# Mutating an antibody Fv against a Clostridium paraputrificum head-tail connector protein

The binder covered a largely helical surface of the head-tail connector protein from Clostridium paraputrificum, where a stretch rich in asparagine and charged residues lay beside a patch of leucine, isoleucine and threonine.

Target sequence: MNIPKELIEEIKDYLNVYDEKDEVIENIILEAQIYIDTTVGEAYKNNEKKSRLAKVLLKKLCSDLYDNRSMNITSQVKRDTIAQTILDALSLESEGEYV

Starting Fv: VH: EVQLVQSGAEVKKPGASVKVSCKASGYIISQRFMYWVRQAPGQGLEWIGEILSEPDYKNFNEKFKSRATLTVDTSTSTAYLELSSLRSEDTAVYYCARGQGMAYWGQGTLVTVSS VL: DIQMTQSPSSLSASVGDRVTITCKASQNIYSYLAWFQQKPGKAPKGLIRSASTLQSGVPSRFSGSGSGTDFTLTISSLQPEDFATYYCQQDRSLQDTFGQGTKVEIK

Structure prediction before any mutation:
């Protein structure tokens, strides 16, 4: 997976860390994006609405990872009702009350 | 047994604002999408927008984006649609809806805009 | 915006008939299509989501099929309570759009 420069800059702006190394931000984006895609699949990417919602989650996960670089993303998301609500909305197979 | 109960009919003059409420029972309103749709007399359905208040996510029909405000008051389990700068063509029944694929709808609120 | 065009605009059928309503999208919407039923004087309700997934509590005589641009709602054996207007809706784009509706009248 190649992380576009535009996305690196967008995340830096969101985090207000423009002086951070691109590699640090790229690795955080990669970890968060892989987690989303392995959790709900990639079908959401063909939906404009779901893609916009997925970026909201990506930014949230990147912020959490940047603030707590030793944190396990899987453990964090399981305890995060906001993250779970978005993950349910991204899934085509969701039957939950979150969508 | 989730129910959506909307506020009563309103009559407004052009240029005014209206605030339609949609009270939800039986779930946590801030953690679920609420959709808003309207239907002019004798016409089809028109999507207005949607809100998820935790996290703050809103998406609007561009036609309404400058005049519509969507909010949720979690303490009363109530969602609100506010539409400003009303015109006669805004006369419609306004619906809130929820669930995957907008499965469940409120009873509707008739807003009449006339001079 | 993605335009949704329903056919026919109206139809008359007898109880027990198989009824088919079509919905055509102006662009590929994959399977991001829902069907709604609205009886006279009532709010709409969801029938089908994701092109073919039946909503909870909806009778099995209703089914949906299709993907891409061409979609179909089928009522296998029309009942008196199925007299209504049916709408399709896409939510693939940031701008949701509905079809113009199909009115089903009982002969």
């Amino acid at each position: 997976m190649n992380i576009p420069k535009e996305l690196i800059e967008e995340i830096k702006d969101y985090l207000n860390v423009y002086d951070e190394k691109d590699e640090v931000i790229e690795n955080i984006i990669l970890e968060a994006q892989i987690y989303i895609d392995t959790t709900v699949g990639e079908a959401y990417k063909n939906n404009e609405k779901k893609s916009r919602l997925a970026k909201v989650l990506l930014k949230k996960l990147c912020s959490d990872l940047y603030d707590n670089r030793s944190m396990n993303i899987t453990s964090q998301v399981k305890r995060d009702t906001i993250a779970q609500t978005i993950l349910d909305a991204l899934s085509l197979e969701s039957e939950g009350e979150y969508v | 047994e989730v129910q959506l109960v909307q506020s009563g009919a309103e009559v407004k003059k052009p240029g005014a604002s209206v605030k339609v409420s949609c009270k939800a029972s039986g779930y946590i309103i801030s953690q679920r999408f609420m959709y808003w749709v309207r239907q002019a007399p004798g016409q089809g359905l028109e999507w207005i927008g949607e809100i998820l208040s935790e996290p703050d996510y809103k998406n609007f029909n561009e036609k309404f984006k400058s005049r519509a405000t969507l909010t949720v008051d979690t303490s009363t389990s109530t969602a609100y649609l506010e539409l400003s700068s009303l015109r006669s063509e805004d006369t419609a029944v306004y619906y809130c809806a929820r669930g995957q694929g907008m499965a469940y709808w409120g009873q509707g609120t008739l807003v009449t805009v006339s001079s | 915006d993605i335009q949704m065009t329903q056919s026919p605009s109206s139809l008359s059928a007898s109880v027990g008939d198989r009824v088919t309503i079509t919905c055509k999208a102006s662009q590929n919407i994959y399977s991001y299509l829902a069907w709604f039923q609205q009886k006279p004087g009532k709010a709409p309700k969801g029938l089908i989501r994701s092109a073919s997934t039946l909503q909870s509590g909806v009778p099995s005589r209703f089914s949906g099929s299709g993907s891409g641009t061409d979609f179909t709602l089928t009522i296998s054996s029309l009942q008196p309570e199925d007299f209504a207007t049916y709408y399709c809706q896409q939510d693939r784009s940031l701008q949701d759009t509905f079809g113009q509706g199909t009115k089903v009248e009982i002969k």

All structures were predicted, and each outcome came from comparing computed assessments of the interface, with nothing measured. Numbering runs sequentially along each chain rather than by an antibody scheme. Binder residues are marked heavy or light, and all others belong to the target.

## Round 1

Heavy Y57D/light R92T was made on the starting design, the first incumbent. Heavy Y57 had rested against target R52 and L53, while light R92 hydrogen-bonded to the backbones of N46 and E48.

Predicted binding was essentially unchanged, and the pair was not kept. Heavy D57 formed a salt bridge with R52 and still touched L53. Light T92 retained the backbone bond to E48 but lost the bond to N46, so gains and losses may have cancelled.

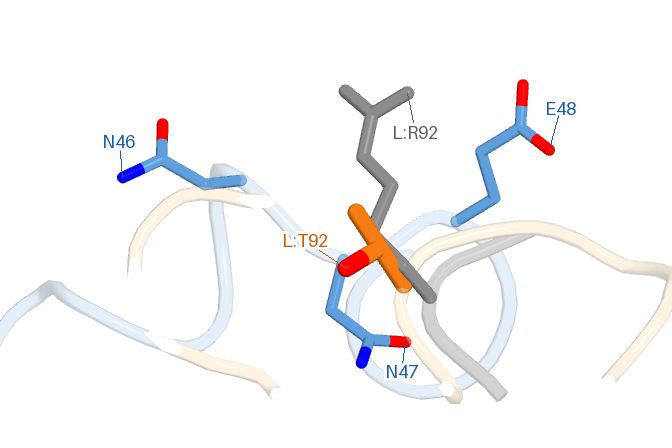
Light R92T beside target N46, N47 and E48, with the old side chain gray, the new one orange and target residues blue. These views use one predicted model apiece and draw its polar contacts as dashes; only those that persist from model to model count as bonds in the text.

## Round 2

Heavy E54P/Q100K altered two loops. Heavy E54, in CDR-H2, had only grazed target I82, and heavy Q100, in CDR-H3, had hydrogen-bonded to S94.

Predicted affinity rose, making this the incumbent. Heavy P54 packed against I82, while heavy K100 bonded to the backbones of D88 and S94 and lay against D88 and E95. A nonpolar ring plausibly suited the isoleucine, and an amine the acidic surroundings, but neither mutation was tested alone.

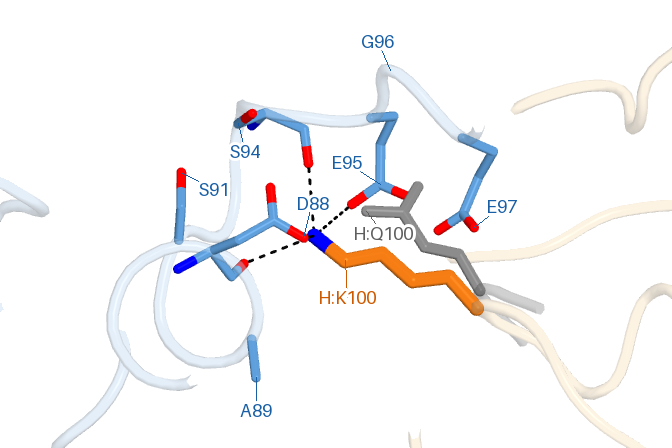
Heavy Q100K among target D88, S91, S94 and E95.

## Round 3

Heavy K100L/light Y32D replaced that backbone-bonding lysine and a CDR-L1 tyrosine. Light Y32 had hydrogen-bonded to target N46 and the A43 backbone, and covered N46, N47 and K50.

The pair was predicted to destabilize the complex severely and was discarded. Heavy L100 touched only Y98, and light D32 was left with a hydrogen bond to N47. Losing the amine's bonds, the ring's packing or both could account for the drop.

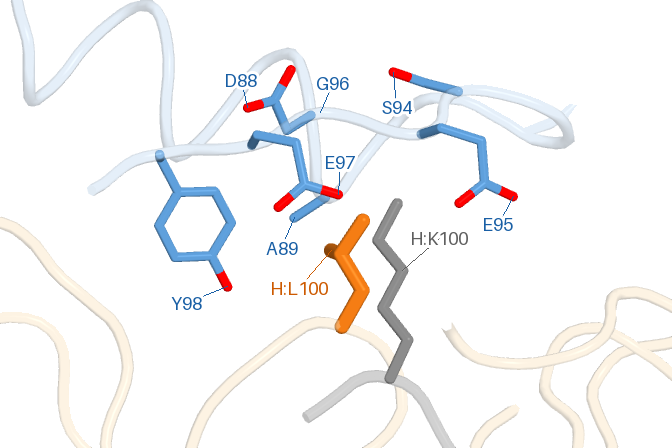
Heavy K100L with target D88, S94, E95 and Y98.

## Round 4

Heavy L52F/light Y32Q enlarged a CDR-H2 leucine that touched target T85 and again replaced the tyrosine lying across N46, N47 and K50.

This variant underperformed the incumbent in silico. Heavy F52 spread over L53, T85, I86 and A89, whereas light Q32 bonded to N47 and the N46 backbone but no longer reached A43 or K50. The missing light-chain ring was a suspect shared with round 3, although neither round isolated it.

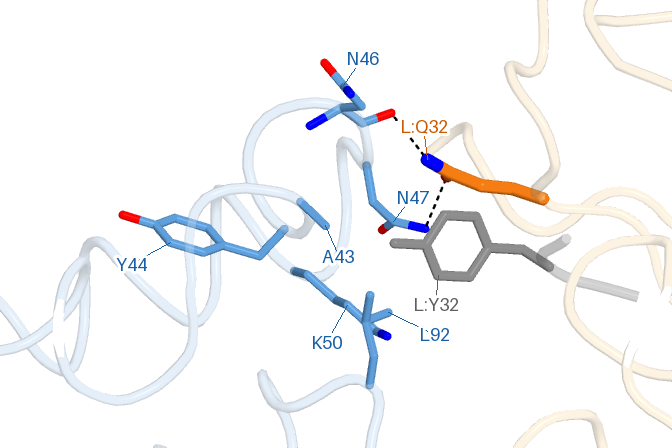
Light Y32Q with target A43, N46, N47 and K50.

## Round 5

Heavy E50T/light R92S changed two charged residues. Heavy E50 had formed a salt bridge with target K49. In the incumbent, light R92 formed one with E48 alongside its bonds to the target backbone.

Predicted binding was reduced, so the incumbent stood. Heavy T50 had no stable contact, and light S92 bonded to N47 instead. Since a small residue at light 92 had been tolerated in round 1, the lost K49 pairing seemed the likelier cause.

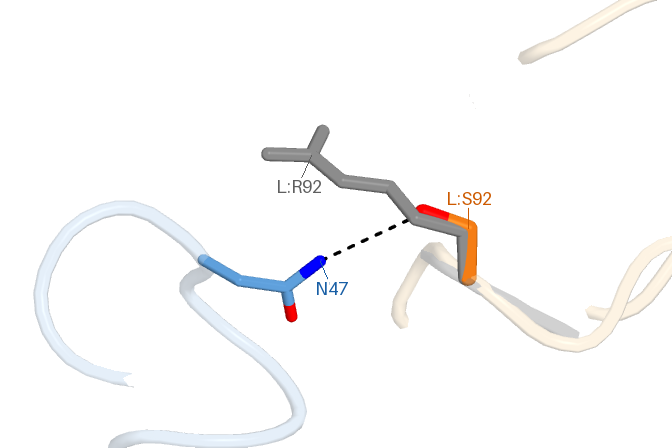
Light R92S near target N47, with the old binder superimposed on the new pose.

## Round 6

Heavy Y27G/Q31E fell in CDR-H1, where heavy Y27 had brushed target V99 and heavy Q31 had packed against it.

The combination was predicted to be neutral and was not carried forward. Heavy G27 made no lasting contact, while heavy E31 lay against T81 and I82 and bonded to T85 through its backbone. Contact with the target's C-terminal valine appeared replaceable.

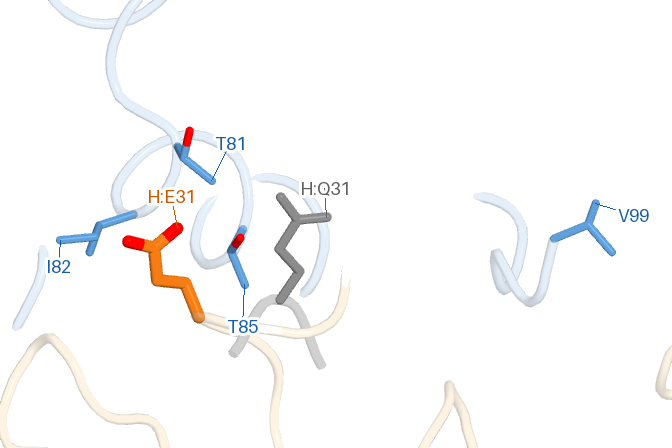
Heavy Q31E with target T81, I82, T85 and V99.

## Round 7

Light Y30R replaced a CDR-L1 tyrosine that leaned on target N46.

Predicted affinity fell, and the tyrosine stayed. Light R30 still touched N46, so the local contact did not explain the result. Positive charge may have been unwelcome here, or distant shifts may have mattered, including the loss of a salt bridge between heavy R32 and target E97.

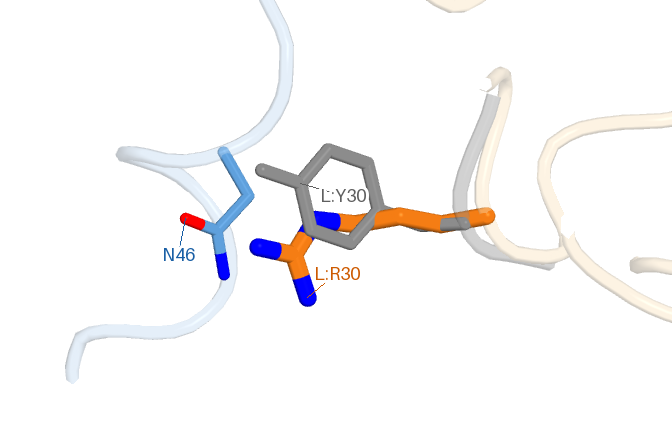
Light Y30R next to target N46.

## Round 8

Heavy P54L/P55V exchanged adjacent CDR-H2 prolines, both of which had sat against target I82.

The pair was predicted to stabilize the complex and became part of the incumbent. Heavy L54 covered T81, I82 and T85, heavy V55 reached I86, and heavy L52 gained contact with L53. Branched aliphatic side chains probably fitted this largely nonpolar helical face more fully, though the two contributions could not be separated.

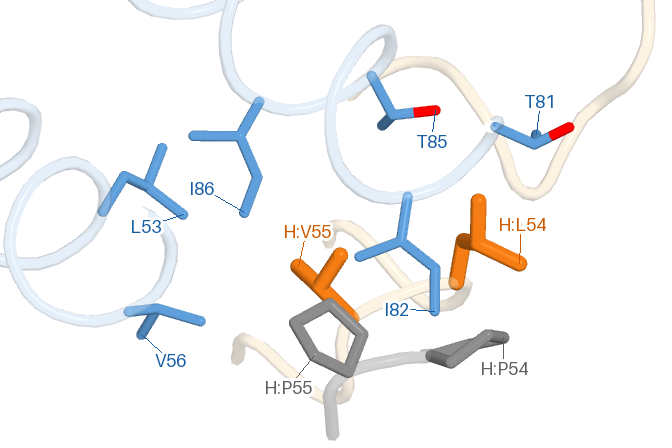
Heavy P54L/P55V with target L53, T81, I82, T85 and I86.

## Round 9

Heavy L54F put an aromatic ring in place of the leucine covering target T81, I82 and T85.

The mutation was predicted to be deleterious and was dropped. Heavy F54 touched the same residues, leaving no obvious cause. A flat, rigid ring may have matched the helix less closely than leucine did.

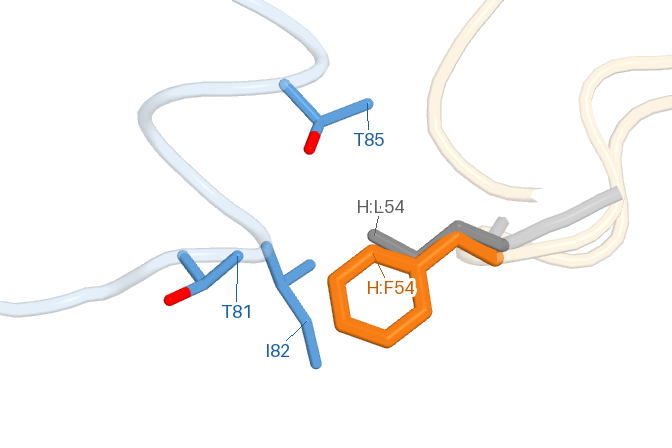
Heavy L54F against target T81, I82 and T85.

## Round 10

Light Y32W replaced the tyrosine that, in the incumbent, bonded to the target A43 backbone and lay over N46, N47 and K50.

Predicted binding improved, giving a new incumbent. Light W32 packed against A43, N47, K50 and L92 and hydrogen-bonded to N46. The broader indole likely helped by spanning both target segments while still offering a hydrogen-bond donor. That reading also fitted the poorer variants with aspartate or glutamine here.

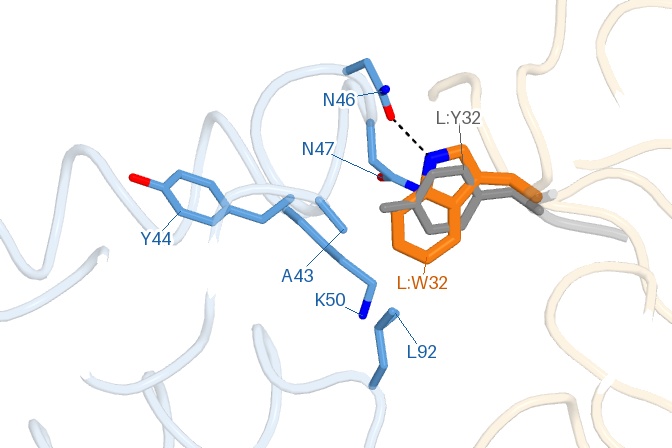
Light Y32W among target A43, N46, N47, K50 and L92.

## Round 11

Heavy R32Y changed a CDR-H1 arginine that now formed salt bridges with target D88 and E95.

Predicted affinity held about level, and the incumbent was retained. Heavy Y32 still lay against E95, without either bridge. Those ion pairs may have contributed little, as often happens when water competes for the charges.

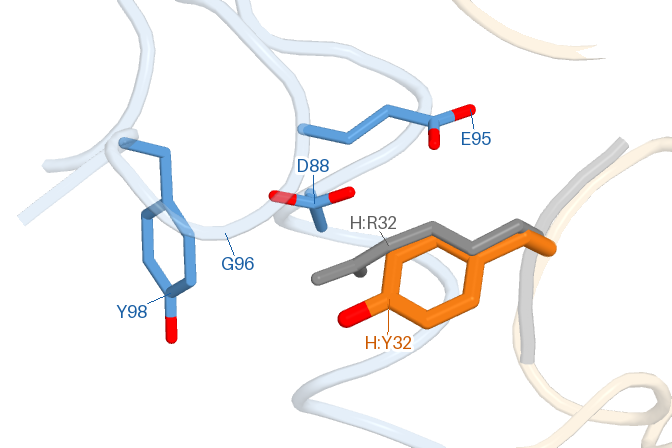
Heavy R32Y near target D88, E95 and Y98.

## Round 12

Light Y30I substituted a branched aliphatic side chain for the tyrosine resting on target N46.

In silico the variant roughly matched the incumbent, which stayed. Light I30 preserved the N46 contact. Together with round 7, this suggested that uncharged bulk sufficed here and a ring was optional.

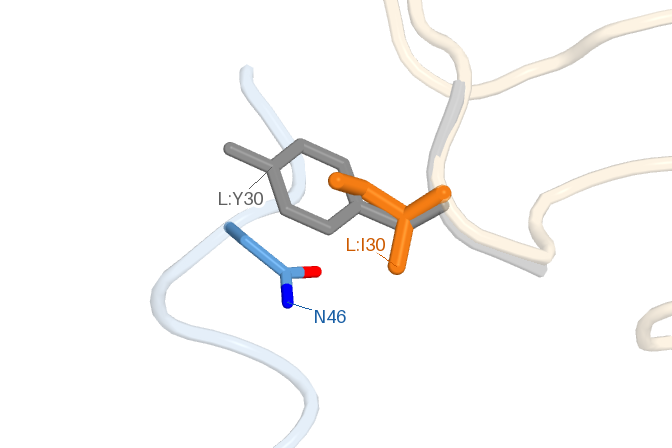
Light Y30I next to target N46.

## Round 13

Light S50G/L94V shortened two residues. Light S50, in CDR-L2, had skimmed target L92. Light L94, in CDR-L3, had contacted E48, K49 and R52, with its backbone bonded to E48.

Complex stability was predicted to change little, and neither mutation was adopted. Light G50 fell out of contact, while light V94 lost R52 but kept the rest. The trimmed contacts were probably marginal.

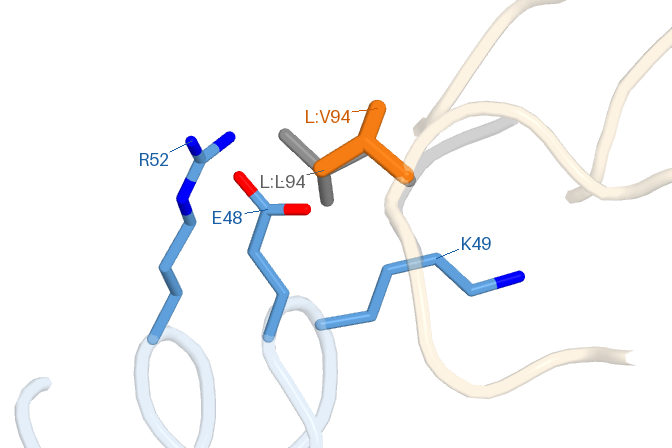
Light L94V with target E48, K49 and R52.

## Round 14

Light L94R introduced a positive charge where the leucine had met target E48, K49 and R52.

The predicted effect was neutral, and leucine remained. Light R94 lay against R52 despite their like charges. Its backbone bond to E48 persisted, as with leucine and valine, suggesting that the main chain mattered more here than the side chain.

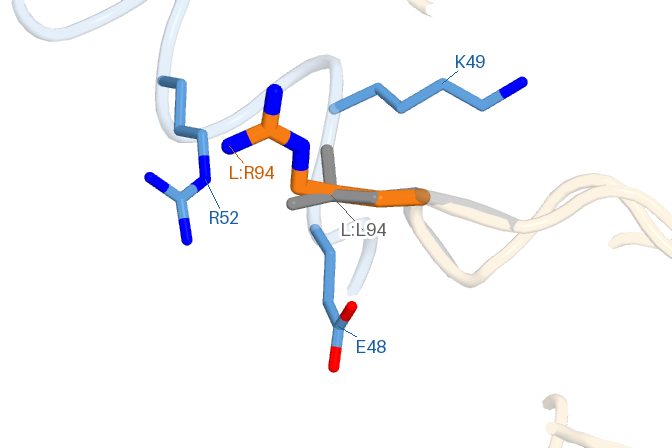
Light L94R with target E48, K49 and R52.

## Round 15

Heavy G99N/Y104F altered CDR-H3, where heavy G99 had scarcely reached target E95 and heavy Y104 had no consistent contact.

The variant underperformed in silico and was set aside. Heavy N99 packed against E95 and heavy F104 against V99, so the new contacts did not explain the decline. The loop may have needed glycine's flexibility or the tyrosine hydroxyl.

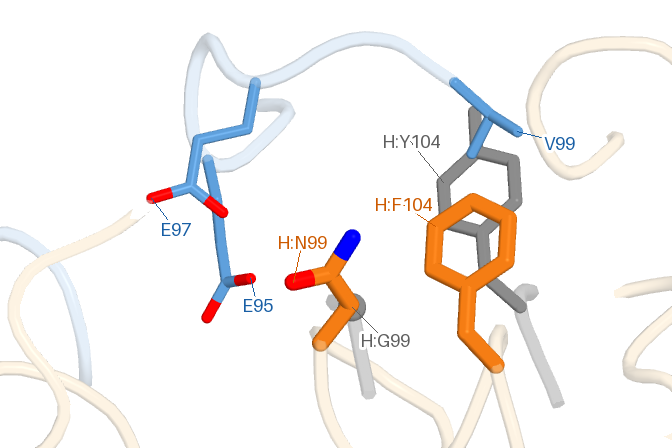
Heavy G99N/Y104F with target E95, E97 and V99.

## The resulting design

The best design was the incumbent from round 10, carrying heavy E54L/P55V/Q100K and light Y32W. It far outperformed the starting Fv in silico, and its interface was predicted with confidence.

Final Fv: VH: EVQLVQSGAEVKKPGASVKVSCKASGYIISQRFMYWVRQAPGQGLEWIGEILSLVDYKNFNEKFKSRATLTVDTSTSTAYLELSSLRSEDTAVYYCARGKGMAYWGQGTLVTVSS VL: DIQMTQSPSSLSASVGDRVTITCKASQNIYSWLAWFQQKPGKAPKGLIRSASTLQSGVPSRFSGSGSGTDFTLTISSLQPEDFATYYCQQDRSLQDTFGQGTKVEIK

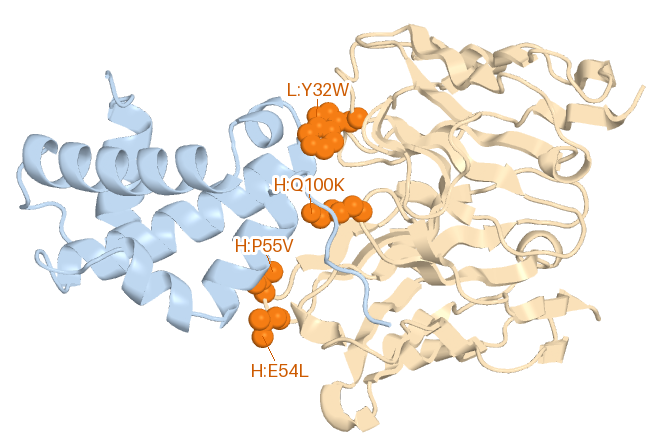
The whole final complex, with the target pale blue, the binder pale orange and side chains that differ from the start as orange spheres.

## What the target wanted from a binder

The predictions favored a large aromatic at light 32, with tryptophan reaching from target A43, N47 and K50 across to L92. They also favored branched aliphatic residues at heavy 54 and 55, against T81, I82, T85 and I86. Lysine at heavy 100, finally bonded to the backbones of D88, S91 and E93, and glutamate at heavy 50, paired with K49, both looked worth keeping, although each was changed only alongside another mutation.

Heavy F33 on L53 and A89, and light D96 paired with K49, also lined the interface but went untested. Heavy 27, 31, 32 and 57 and light 50 and 94 tolerated the replacements tried.

The predictions disfavored phenylalanine at heavy 54 and arginine at light 30. On the weaker evidence of paired mutations, they also argued against smaller polar residues at light 32, leucine at heavy 100, and heavy G99N/Y104F. Overall, side chains that fitted the local surface seemed to matter more to predicted affinity than added contacts alone.